# Side-chain swaps in a minibinder for a DUF4258 protein

The target is a DUF4258 domain-containing protein from Actinomycetes.

Target sequence: MWHHLCYGFEVKIVRTTHFQQEQAADEITESEIALAWMRPELERESQDHPGAVVRTATVPDGSRVTVVGRSSSETLIFITTWRH

Starting binder: QEEILSKEELIEEVRKEIEKAEDGEGEVSAPFSRIEIEGDEDTGTMRSKVSSDVSKKTLLKYLLDLLEKASDSNILAILLISQKALNAIKKENQ

Backbone model:
């Protein structure tokens, strides 16, 4: 007899070409994006991107990083980002 | 209510859950246990999937290894999938 724990978890992360360009330009690390998205200090609805939220956090070097993303149950689309 | 955790917080919570977890009676290492992380830098798409026929403890140990070995290139996917898995495991323990 087999004991089964059937866990099916899926997360699709889409970083648009624009997001990737902005991330590279401001030298924003994946860890900084994760911090801003997962532990934001500020959050508001995006005025420019329907259904998206704007999230901002202070990262370990003391700067502030903002990430704009649209989330559904299994998909997270990162639209733009910048360092303040 | 679900809690969003940093990398260090996730590692600590996973360790706590490993200490709580009981091995199943007669459990064997599953012949099939996978975590798939796929990425496409050209499209910027990253997909993480965990499916498994293993014990909670084995899954938690695998998540811990992923978290501890995470690089900057895959940390975001690992954090998100680990958080989902941890939440599901905690929900079952209630």

Every structure and binding outcome here is a computer prediction, not a measurement.

## I81R and I89M

Problem: Both isoleucines sit in helix 3 of the starting binder, which has no reliable placement on the target. Does replacing them raise predicted affinity?

Solution: No, it falls, and the start remains the working design. The variant cannot be placed reliably either, so contacts offer no explanation.

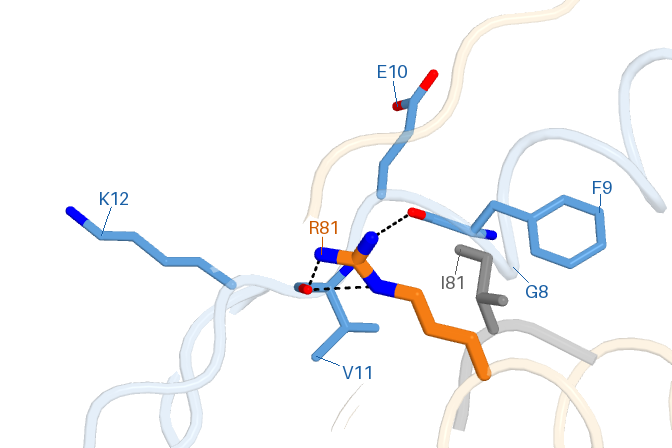
I81R near target residues G8 to K12, with the old side chain gray, the new one orange and the target blue. Here and below, any dashes link polar atoms that lie close in one sampled model; only those that persist from model to model count as bonds in the text.

## L59N, L80M and A85E

Problem: Binder L59 lies in helix 2, and L80 and A85 in helix 3, all without established partners. Do these swaps favour modelled binding or disfavour it?

Solution: They disfavour it and are dropped. Placement stays uncertain, and no single swap can be blamed.

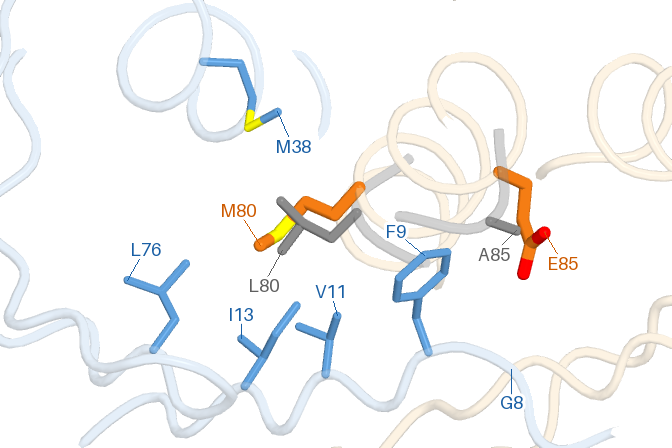
L80M and A85E near target F9, V11, I13 and M38.

## L76M

Problem: Binder L76, in helix 3, also has no established partner. If we make it a flexible methionine, do we lose predicted affinity?

Solution: No, it stays about level, with the docking still unresolved. The working design keeps leucine.

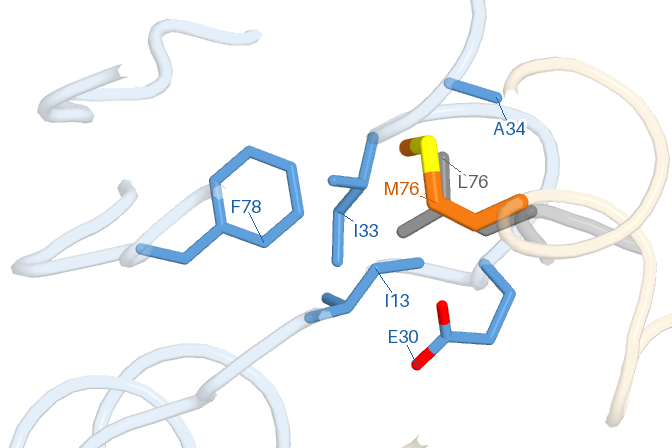
L76M near target I13, I33, A34 and F78.

## S48L

Problem: Binder S48 is a small polar residue in strand 2, with no dependable contacts. Does leucine reduce predicted affinity?

Solution: No, affinity is predicted to increase, and this becomes the working design. The binder now docks convincingly, with L48 lying against target F9 and their backbones hydrogen bonded. Serine could make that backbone bond too, so the gain probably comes from covering the aromatic ring with a nonpolar side chain.

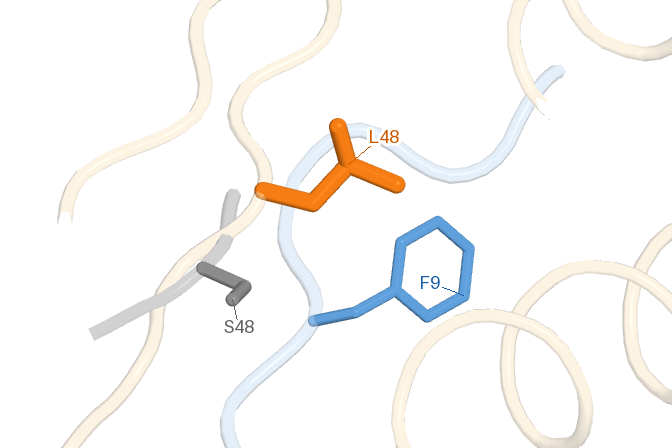
S48L beside target F9, with the old binder overlaid on the new pose.

## L5M, G39F and S52D

Problem: In the binder's loops, L5 grazes target M38, and S52 grazes target H3 and L5. Binder G39, in strand 1, has no lasting contact. Do these swaps bring a predicted affinity gain?

Solution: Yes, and all three carry forward. Binder M5 still grazes target M38, F39 finds no partner, and D52 adds a faint touch on target C6. Binder L80 loses target V11. These small shifts do not explain the gain.

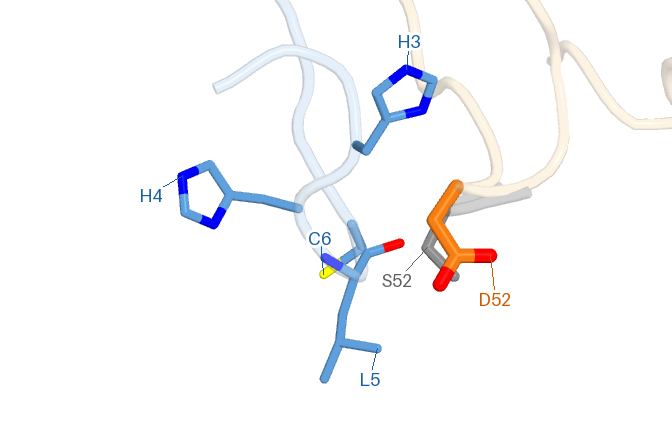
S52D beside target H3, H4, L5 and C6.

## L76M, I81T and A85N

Problem: Along binder helix 3, L76 nestles among target I13, A34, M38 and F78, I81 meets target F9 and V11, and A85 meets that same F9. Is modelled binding favoured or disfavoured by the swaps?

Solution: It is strongly disfavoured, reliable docking disappears, and the variant is discarded. Putting two polar groups on a hydrophobic face is a plausible cause, though methionine may contribute.

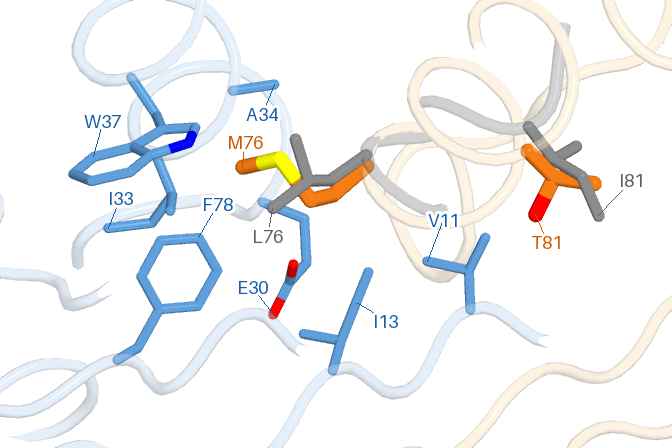
L76M and I81T near target V11, I13, A34 and F78.

## K56P

Problem: Binder K56, in helix 2, rests against target W2. If we put proline here, do we lose predicted affinity?

Solution: No, it is roughly kept, though the swap is not adopted. Proline gives up target W2 while binder I81 picks up target E10, suggesting that the tryptophan contact is dispensable or easily offset.

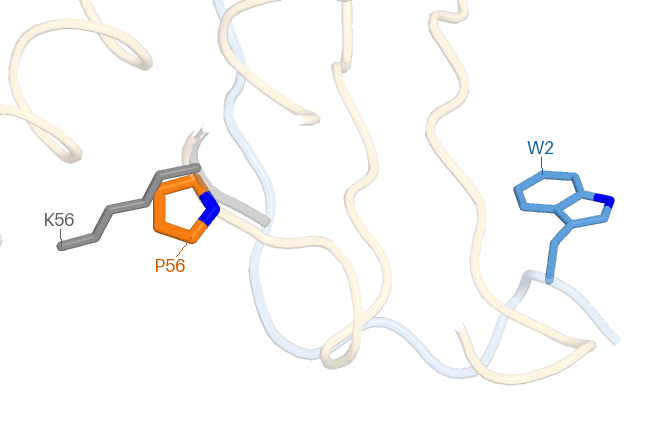
K56P beside target W2.

## A85S

Problem: Binder A85 presents a methyl group from helix 3 to target F9. Does serine reduce computed affinity?

Solution: Yes, it seems to, so alanine stays. Serine still meets target F9, and binder K84 now does too. The likely cost is holding a water-loving hydroxyl against a nonpolar ring.

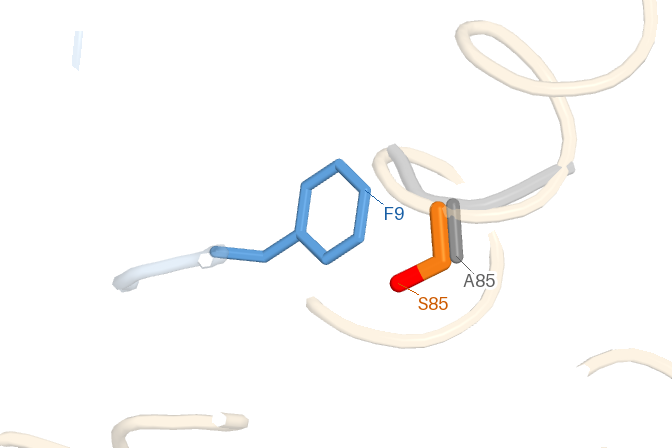
A85S beside target F9.

## L79A and I89P

Problem: In binder helix 3, L79 leans on target M38, while I89 has no regular partner. Does this pair of swaps improve predicted affinity?

Solution: No, it drops sharply, and neither is kept. Alanine still reaches target M38, but binder E9 loses its salt bridge to target R39, and binder D72 its hydrogen bonds to the backbone of target E30 and S31. Thinner packing, a proline-distorted helix or both could be responsible.

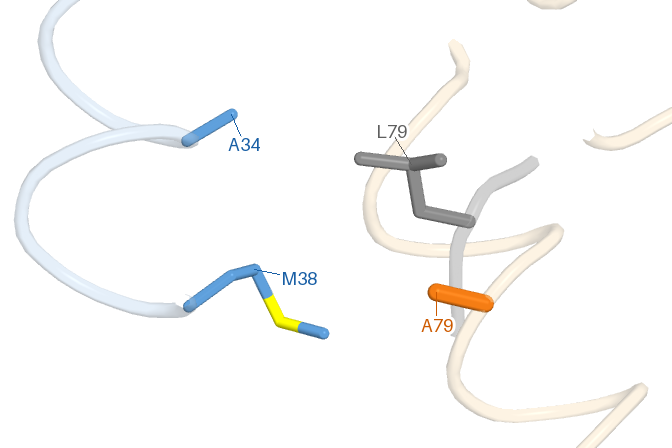
L79A near target A34 and M38.

## D52E

Problem: Binder loop residue D52 brushes target H3, L5 and C6. Does a longer acid help or hinder modelled binding?

Solution: Neither, it seems, and aspartate stays. Glutamate only skims target W2 and C6, so its extra reach apparently buys little.

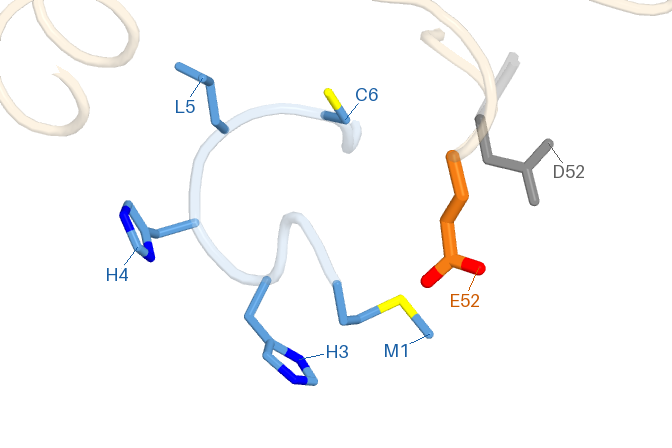
D52E near target M1, H3, H4, L5 and C6.

## L59S

Problem: Binder L59, in helix 2, makes only glancing contact with target W2. If we swap in serine, do we lose predicted affinity?

Solution: Yes, it falls, and leucine is retained. Serine has no lasting target contact. Binder L80 regains target V11, but binder D72 lets go of target E30 and S31. Such distant effects suggest that leucine supports the binder's own fold.

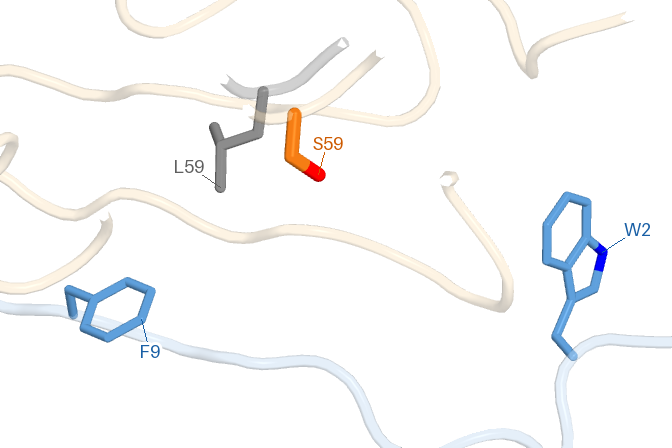
L59S near target W2 and F9.

## T43E and R47L

Problem: Binder loop residue T43 brushes target K12 and I13, while R47 in strand 2 forms a salt bridge with target E10. Do the swaps reduce predicted affinity?

Solution: No, it seems steady, and the working design is unchanged. Binder L47 touches target E10 without the charge pairing, E43 forms a bridge to target K12, and binder V50 meets target Y7. One salt bridge may compensate for the other.

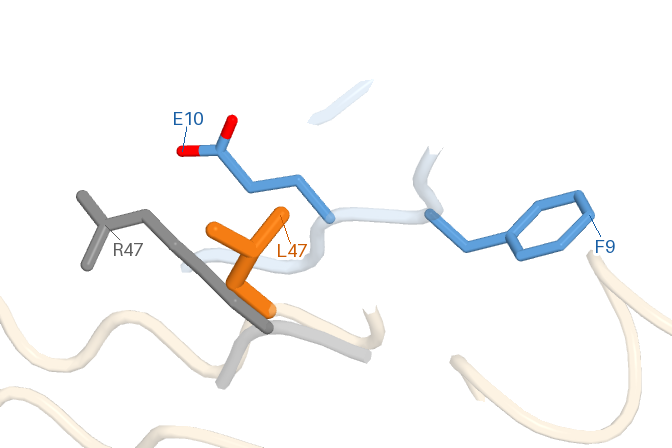
R47L beside target F9 and E10.

## L79R

Problem: Binder L79 makes helix 3's nonpolar contact with target M38 alongside L76. Is L79R predicted to be a gain-of-affinity swap?

Solution: No, computed affinity plunges, and the swap is rejected. The binder no longer docks reliably, probably because a long, charged side chain fits poorly against this greasy patch.

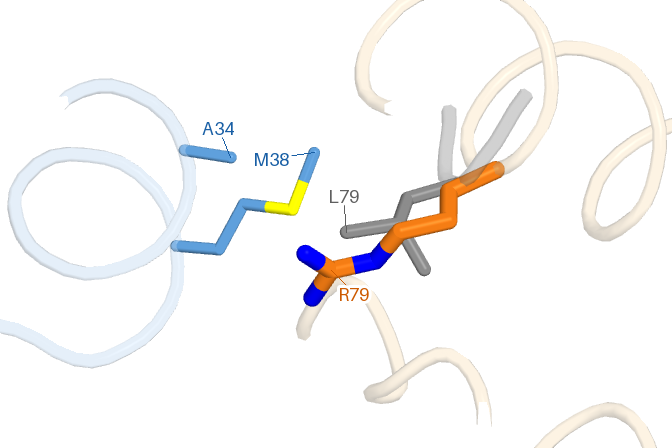
L79R near target A34 and M38.

## I75R

Problem: Binder I75, in helix 3, lies against target E30. Does arginine favour predicted binding or disfavour it?

Solution: It disfavours it, so isoleucine stays. Despite their opposite charges, arginine makes no stable contact with target E30. Isoleucine may suit the glutamate's nonpolar stem better.

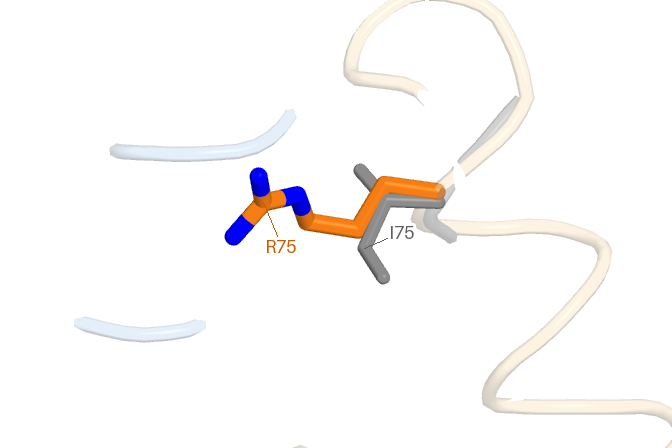
I75R, with the old binder overlaid on the new pose and no target residue near enough to draw.

## T45E and M46L

Problem: In binder strand 2, T45 touches target E10, and M46 pairs with the backbone of target V11. If we make both swaps, do we lose modelled affinity?

Solution: Yes, and both are dropped. Binder L46 keeps the backbone bond and adds packing with target V11, while binder V50 and S51 gain target Y7 and W2, respectively. Binder E45 reaches target K12 but sits close to target E10, so repulsion between the acids may outweigh those additions.

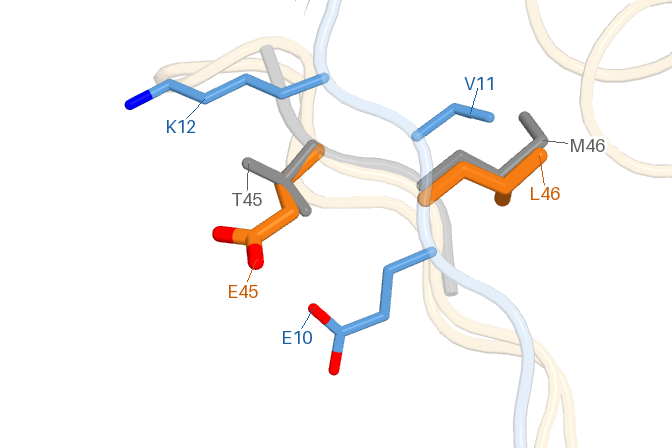
T45E and M46L beside target E10, V11 and K12.

## T43S, M46L and K56L

Problem: The binder's loop T43 skims target K12 and I13, its strand M46 bonds to target V11, and its helical K56 meets target W2. Do these swaps weaken predicted binding?

Solution: Yes, greatly, and none is kept. The backbone bond survives, but S43 skims only target K12, L56 leaves target W2, and binder D72 detaches from target E30 and S31. M46L appears in the previous loss too, but is not isolated in either.

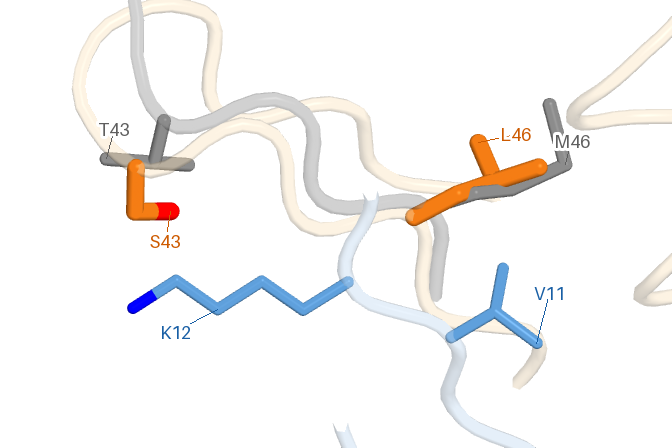
M46L and T43S near target V11 and K12.

## I4Y and L76I

Problem: Binder loop residue I4 touches target M38, and L76 in helix 3 sits among target I13, A34, M38 and F78. Do the swaps give a gain in computed affinity?

Solution: Yes, it improves, and both join the working design. Tyrosine spans target W37 and M38 and makes a backbone hydrogen bond to target R39. Isoleucine trades target M38 for I33. Binder V50, D52 and L80 also settle against target Y7, C6 and V11, respectively. Broader aromatic coverage or a better pocket fit could explain the gain.

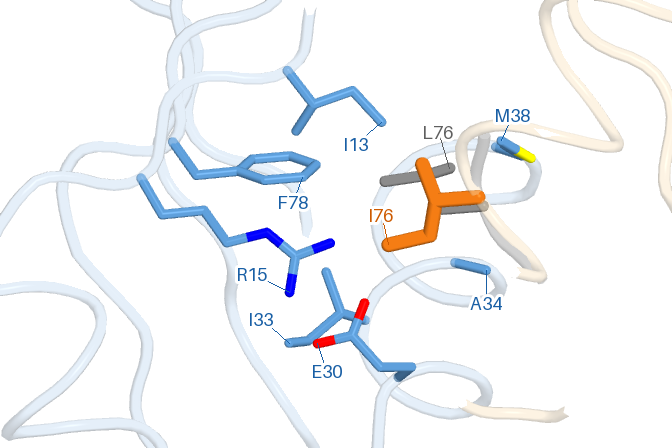
L76I among target I13, I33, A34, M38 and F78.

## K84W

Problem: Binder K84, in helix 3, lies along target V11, hydrogen bonds to the backbone of target S73 and forms a salt bridge with target E74. Does tryptophan favour or disfavour modelled binding?

Solution: It disfavours it heavily, so lysine stays. Tryptophan touches all three residues but makes neither polar interaction, which probably explains the loss. Binder D52 also loosens from target C6.

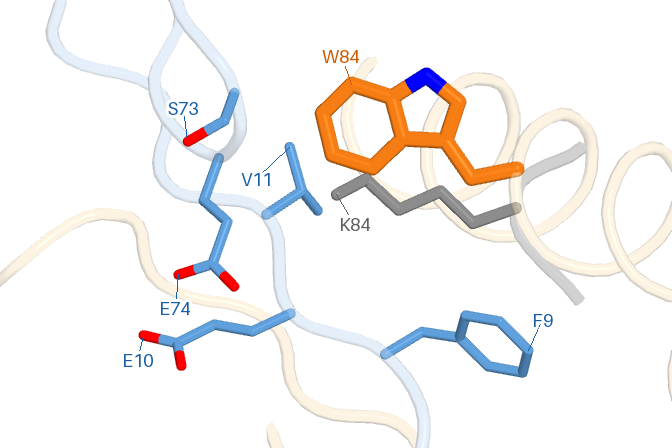
K84W near target V11, S73 and E74.

## A88R

Problem: Binder A88, in helix 3, touches target F9. If we make it arginine, do we lose predicted affinity?

Solution: No, we gain it, and the swap is kept. Arginine reaches both target Y7 and F9, plausibly because its long stem and flat charged tip suit aromatic rings. Binder D52 exchanges packing with target C6 for a backbone pairing with target L5.

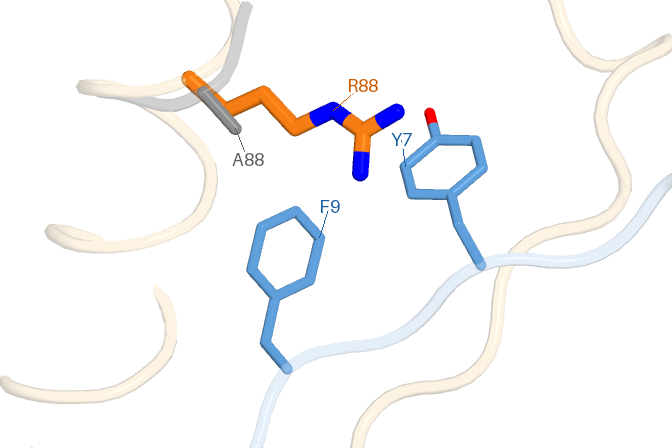
A88R beside target Y7 and F9.

## What this target wants

The best design carries I4Y, L5M, G39F, S48L, S52D, L76I and A88R. It has a confidently modelled interface and is predicted to bind far better than the start.

Final binder: QEEYMSKEELIEEVRKEIEKAEDGEGEVSAPFSRIEIEFDEDTGTMRLKVSDDVSKKTLLKYLLDLLEKASDSNIIAILLISQKALNRIKKENQ

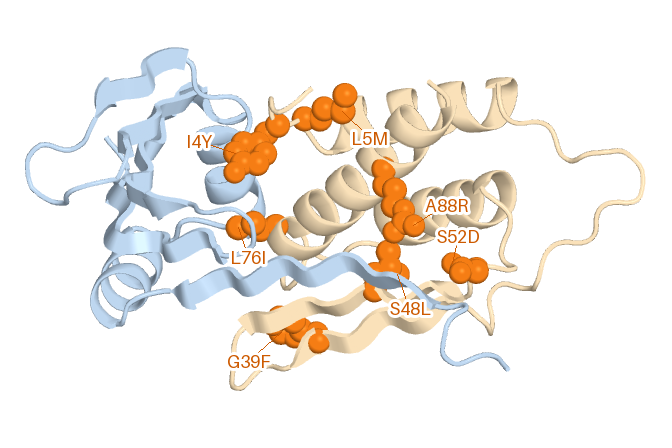
The final complex, with the target pale blue, the binder pale orange and the changed side chains as orange spheres.

The predictions favour a binder that pairs its backbone with the target's strand: binder G44, M46, L48, V50 and D52 bond to target I13, V11, F9, Y7 and L5, respectively. Around target F9, they prefer leucine at binder position 48 and alanine at 85 over serine, and a long arginine at 88 that also reaches target Y7.

On binder helix 3, they favour nonpolar side chains at 75, 76 and 79 to 81, with lysine at 84 offering both a greasy stem and a polar tip. At the edges, the favoured design sets binder Y4 against target W37 and M38, binder E3 and E9 against target R39, and binder D72 against target E30 and S31.

The predictions argue against arginine at binder positions 75 or 79, tryptophan at 84 and serine at 59. Less certainly, because these swaps come with others, they also discourage proline within helix 3 and an acid at binder position 45, next to target E10.